# Mutations in a minibinder against a bacterial LytTR family transcriptional regulator

Target, a LytTR family transcriptional regulator: MFKLKLRQLKESDLGDVYLNKDDNASYVISDDISLFEKDKVNILISKETLPDVKRLINALNKDDDSNIVMFNTDKGTLRIFLQDIYYFQTYGNDLFLHTKNDKYEIKTTLYQLEELLKDRNFVRIGKATIVNIAKVTEIRTSFNAKLLLVLANKEQLEVMRSYVKSFKEFLKL

Starting binder: MSRREELKEELEDYEDLYEFFEEMKEKQKNGGNGIKFVYDEEDLEFFQELKEEFKEELKKEEKKQ

All structures and binding effects described here come from computation, and none has been measured.

## 1. D13N, Y18F and F20V

In the binder's first helix, D13 forms a salt bridge with target R161, Y18 rests on target T141, and F20 lies against target K168, L171 and K172. Mutating all three is predicted to impair binding severely.

Uncharged N13 loses the salt bridge, F18 finds no stable contact, and V20 reaches only target L147 and K168. Reduced hydrophobic coverage may contribute, but the three effects cannot be separated.

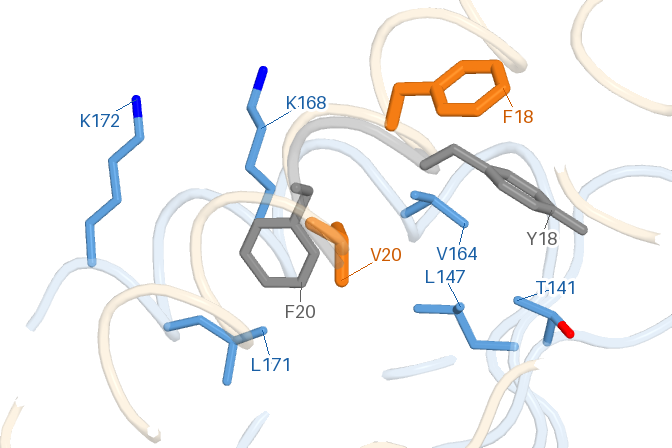
Binder mutations F20V and Y18F near target T141, L147, K168 and L171, with old side chains gray, new ones orange and target residues blue. Each close-up shows one of several predicted models, with close polar atoms joined by dashes; the discussion ignores those that don't recur across predictions.

## 2. L17T

Binder L17, in the first helix, packs against target A145 and L147. With threonine here, the design ranks about level with the parent sequence.

The smaller residue only grazes the target, and binder Y14 loses its contacts with target N144 and A145. This patch apparently tolerates looser packing.

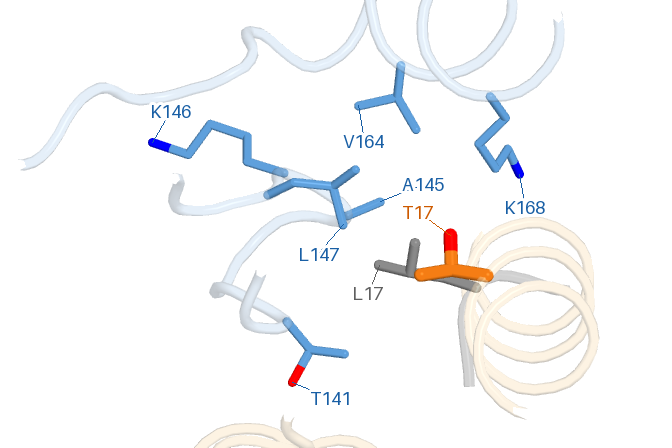
L17T with target T141, A145, L147 and V164.

## 3. G34P, K36A and F37Y

In the binder's loop, G34 skims target S12 and T137, K36 pairs its backbone with target T137 and I139 while touching E138, and F37 packs against target I139 and L171. The three mutations are predicted to be harmless.

P34 remains peripheral, and A36 and Y37 preserve the earlier contacts. Backbone hydrogen bonds need no lysine side chain, which probably explains why alanine suffices.

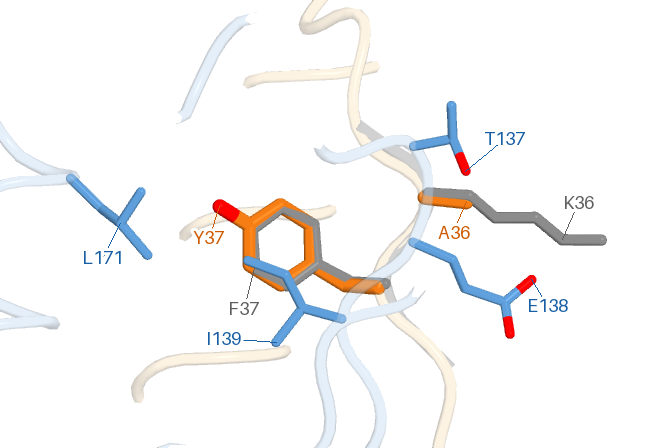
K36A and F37Y beside target T137, E138, I139 and L171.

## 4. Y18D, I35L and D43T

Binder Y18 touches target T141, and loop residue I35 sits against target I133, V136, E138 and I139. D43, in the second helix, hydrogen-bonds to target T141 and the F143 backbone. The combined mutant ranks far lower.

No reliable bound structure emerges. Because three separate parts of the interface change together, the cause remains uncertain.

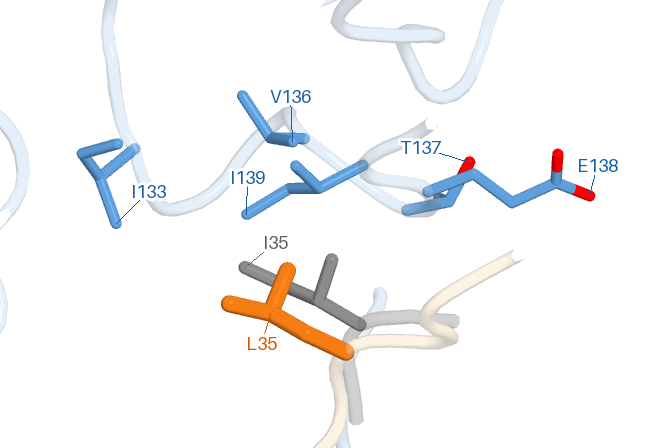
I35L among target I133, V136, E138 and I139.

## 5. Y14R, F20V and K36I

Binder Y14 contacts target N144 and A145, F20 covers target K168, L171 and K172, and K36 pairs with the target's backbone. Replacing them is predicted to be very harmful.

The binder cannot be placed with confidence. F20V also appears in design 1, casting suspicion on the loss of the aromatic ring, though neither design isolates it.

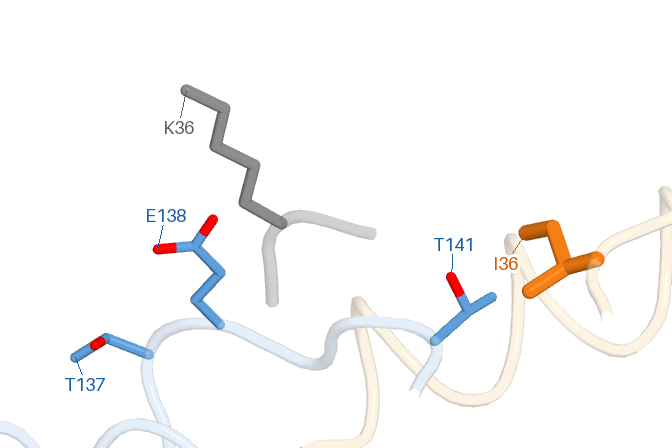
K36I near target T137, E138 and T141, with the variant superimposed on the earlier design's pose.

## 6. Y39F, D40N and E42D

Binder loop residue Y39 brushes target T141, while D40 forms a salt bridge with target R140 and a backbone hydrogen bond to T141. E42, in the second helix, touches target F143. Predicted binding is essentially unchanged by the mutations.

F39 packs against T141, and N40 trades the salt bridge for further hydrogen bonding to that threonine. The shorter D42 loses F143. Gains near T141 may offset the losses, or the lost contacts may matter little.

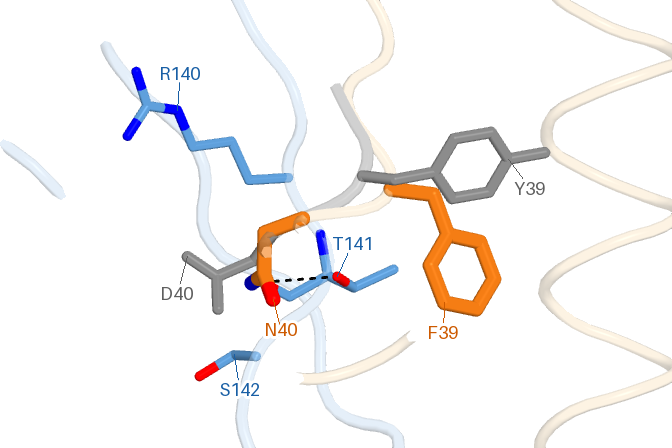
D40N and Y39F with target R140, T141 and S142.

## 7. E42Q

Binder E42 lies against the ring of target F143. Exchanging its carboxylate for an amide is predicted to be harmless.

Q42, nearly identical in size, keeps the contact, so the negative charge appears unnecessary.

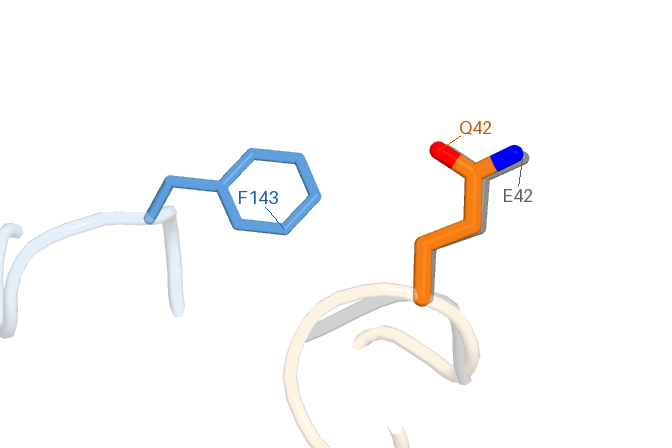
E42Q next to target F143.

## 8. F20E, F21L and N33D

Binder F20 rests on target K168, L171 and K172, and F21 on target I139, R140, T141 and L147. Loop residue N33 has no lasting contact. This design ranks lower than the parent sequence.

The binder shifts position. E20 forms a salt bridge with target K168 and D33 pairs with the target E11 backbone, but L21 makes only glancing contact. The new polar bonds probably fail to compensate for the lost aromatic packing.

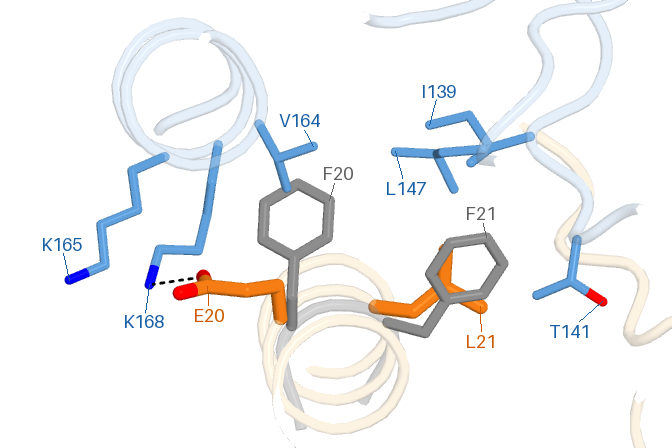
F20E and F21L near target I139, L147, V164 and K168, with the old binder superimposed on the new pose.

## 9. D43H

Binder D43 touches target T141 and S142 and hydrogen-bonds to T141 and the F143 backbone. Histidine is predicted to improve binding, and this design becomes the parent sequence.

H43 packs along target T141, S142 and F143 and hydrogen-bonds to the S142 backbone. Its ring plausibly covers more of this strand while remaining polar. Elsewhere, binder K27 gains hydrogen bonds to the target's C-terminal backbone, while binder D13 loses its salt bridge and Y14 its contact with target N144.

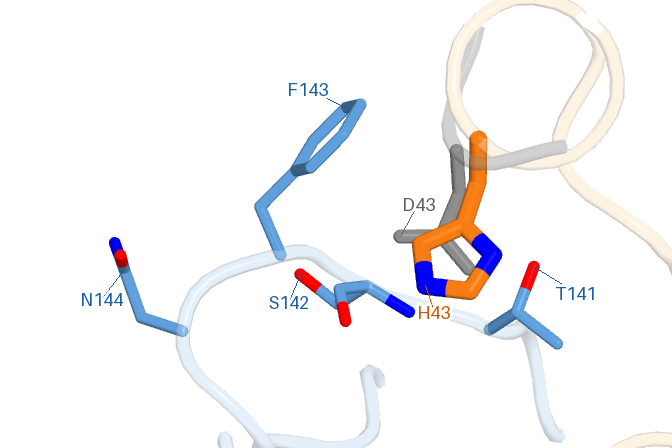
D43H alongside target T141, S142, F143 and N144.

## 10. K27R, I35L and H43Q

Binder K27, in the first helix, hydrogen-bonds to the backbone of target L171, K172 and L173. I35 packs into the patch around target I133, and H43 lies along target T141 to F143. Together, the mutations are predicted to be harmful.

R27 bonds only to K172, L35 gains target T137 but loses I133, and Q43 hydrogen-bonds to T141 without packing against it. Any of these changes could contribute.

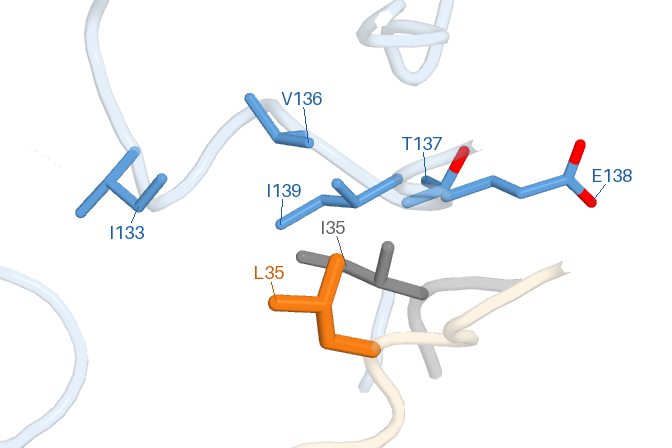
I35L with target I133, V136, T137 and I139.

## 11. M24I, I35Y and E42F

Binder M24, in the first helix, touches target L171, I35 contacts target I133, V136, E138 and I139, and E42 meets target F143. The triple mutant ranks far below the parent sequence.

Its binding mode is unresolved. Tyrosine may be too bulky for the site that holds isoleucine, although the other mutations could also be responsible.

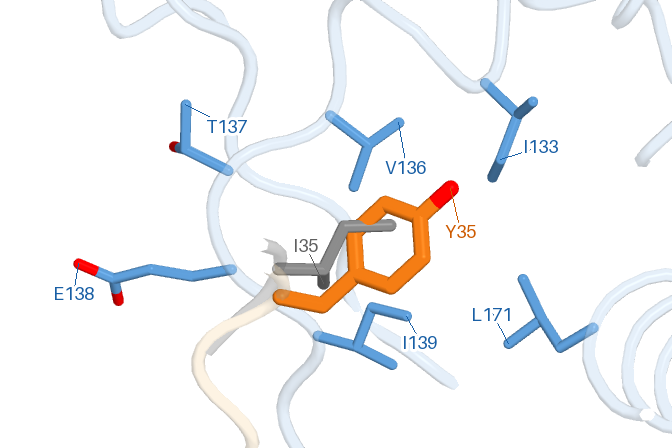
I35Y near target I133, V136, I139 and L171.

## 12. E23I

Binder E23, in the first helix, makes only marginal contact with target K172 in the parent sequence. Isoleucine is predicted to impair binding sharply.

I23 has no stable target contact, and so small a change in contacts does not explain the result. Lost attraction to nearby target lysines or a less stable helix are possibilities.

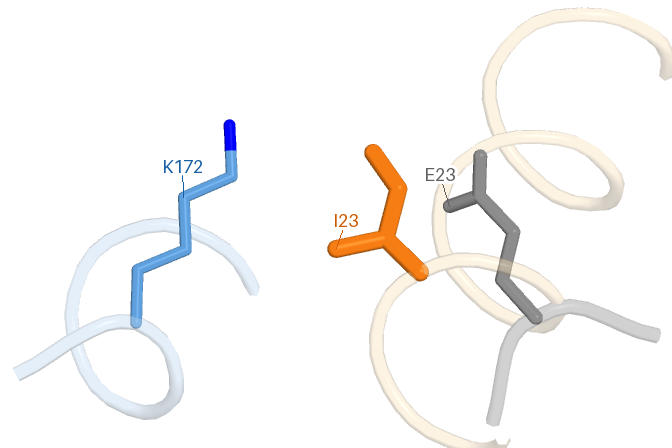
E23I and target K172.

## 13. Y39E

Binder loop residue Y39 lightly touches target T141. With glutamate in its place, the design ranks much lower.

E39 packs against T141, but binder L17 loses that residue and binder K27 loses hydrogen bonds to the target's C-terminal backbone. Since phenylalanine is tolerated in design 6, an aromatic ring may support the loop in a way the target contacts do not reveal.

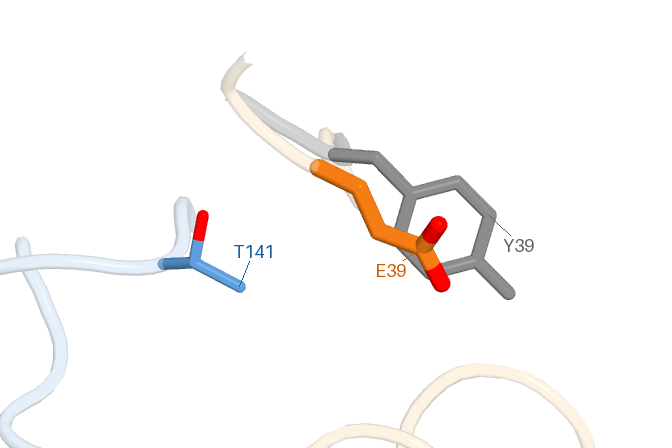
Y39E beside target T141.

## 14. K36P, V38R and F46Q

Binder K36 pairs its backbone with target T137 and I139. V38 continues the pairing with target I139 and T141 and touches E138 and R140, while F46, in the second helix, rests on target F143. These mutations are predicted to be helpful, and all three pass into the parent sequence.

The binder settles into a shifted position. P36, lacking an amide hydrogen, loses the T137 bond but keeps I139 and touches target S12. R38 adds a salt bridge with target E138, and Q46 hydrogen-bonds to target N144 while retaining F143. Better polar complementarity is a plausible reason, though no single mutation can be credited.

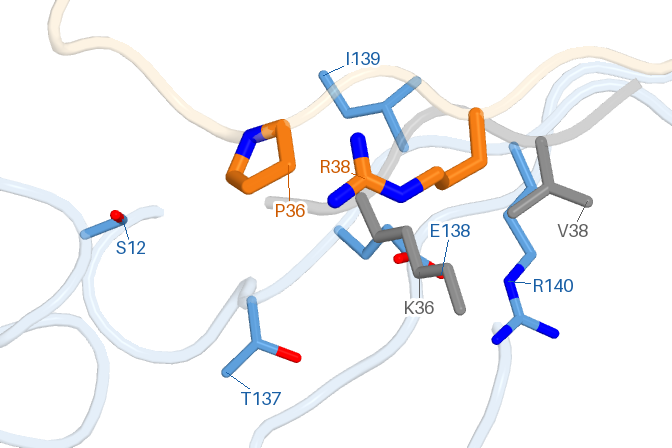
V38R and K36P with target S12, T137, E138 and I139.

## 15. E19L, R38K and E42Q

Binder E19, in the first helix, forms a salt bridge with target K168, R38 forms another with target E138, and E42 touches target F143. A large drop in predicted binding follows their replacement.

L19 has no steady partner, K38 keeps its backbone pairing but loses the salt bridge, and Q42 still touches F143. As E42Q alone is neutral in design 7, the lost charge pairs are the likelier cause.

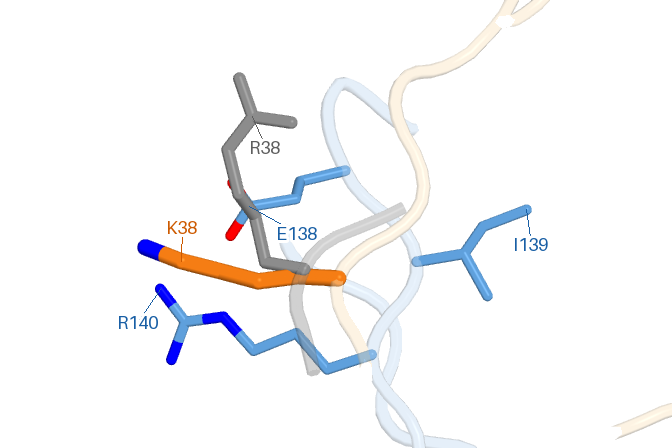
R38K near target E138, I139 and R140.

## 16. I35A

Binder I35 packs against target I133, V136, E138 and I139. Shortening it to alanine is predicted to be very harmful.

A35 reaches only I139, and some first-helix contacts also disappear. This isolated mutation suggests that isoleucine anchors the loop, consistent with the lower ranks of the designs carrying leucine or tyrosine here.

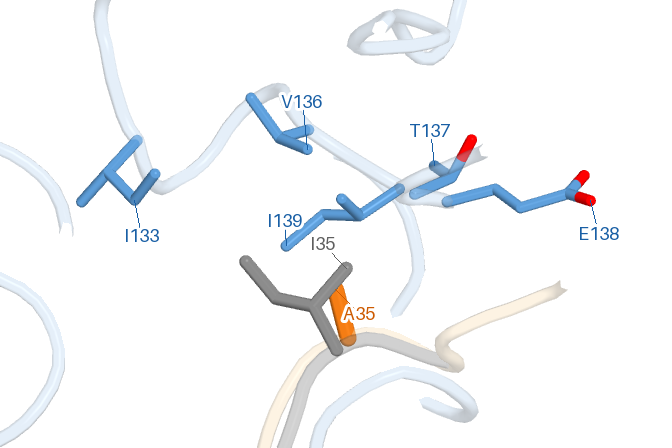
I35A among target I133, V136, E138 and I139.

## What the predictions favor

Design 14 is the best overall. It carries K36P, V38R, D43H and F46Q, ranks far above the starting binder, and has a confidently predicted interface.

Final binder: MSRREELKEELEDYEDLYEFFEEMKEKQKNGGNGIPFRYDEEHLEQFQELKEEFKEELKKEEKKQ

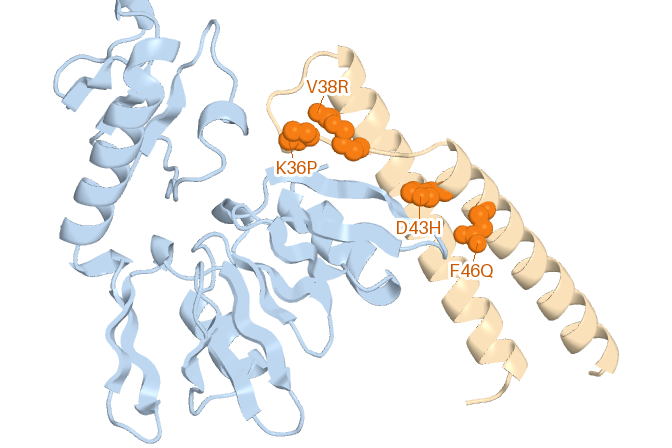
The final complex, with the target pale blue, the binder pale orange and side chains that differ from the start shown as orange spheres.

The predictions favor a binder loop whose backbone pairs with target I139 and T141, anchored by isoleucine at position 35 against target I133 and V136. Binder position 39 appears to need an aromatic ring, and arginine at 38 complements target E138. In the second helix, histidine at 43 is favored along target T141 to F143. Glutamine at 46 supplies hydrogen bonds to target N144, although, like R38, it is never tested alone.

In the first helix, the evidence points to retaining aromatic F20 and F21, again from combined mutations only. F20 ultimately covers a hydrophobic surface that includes target L147, V164, F167 and L171. Acidic binder residues at 19 and 23 suit target K168. Binder positions 17 and 42 accept threonine and glutamine, respectively.

The changes to avoid, on these predictions, are shrinking or reshaping binder I35, placing glutamate at 39, removing the aromatic ring at 20, and replacing E19 or E23 with hydrophobic residues.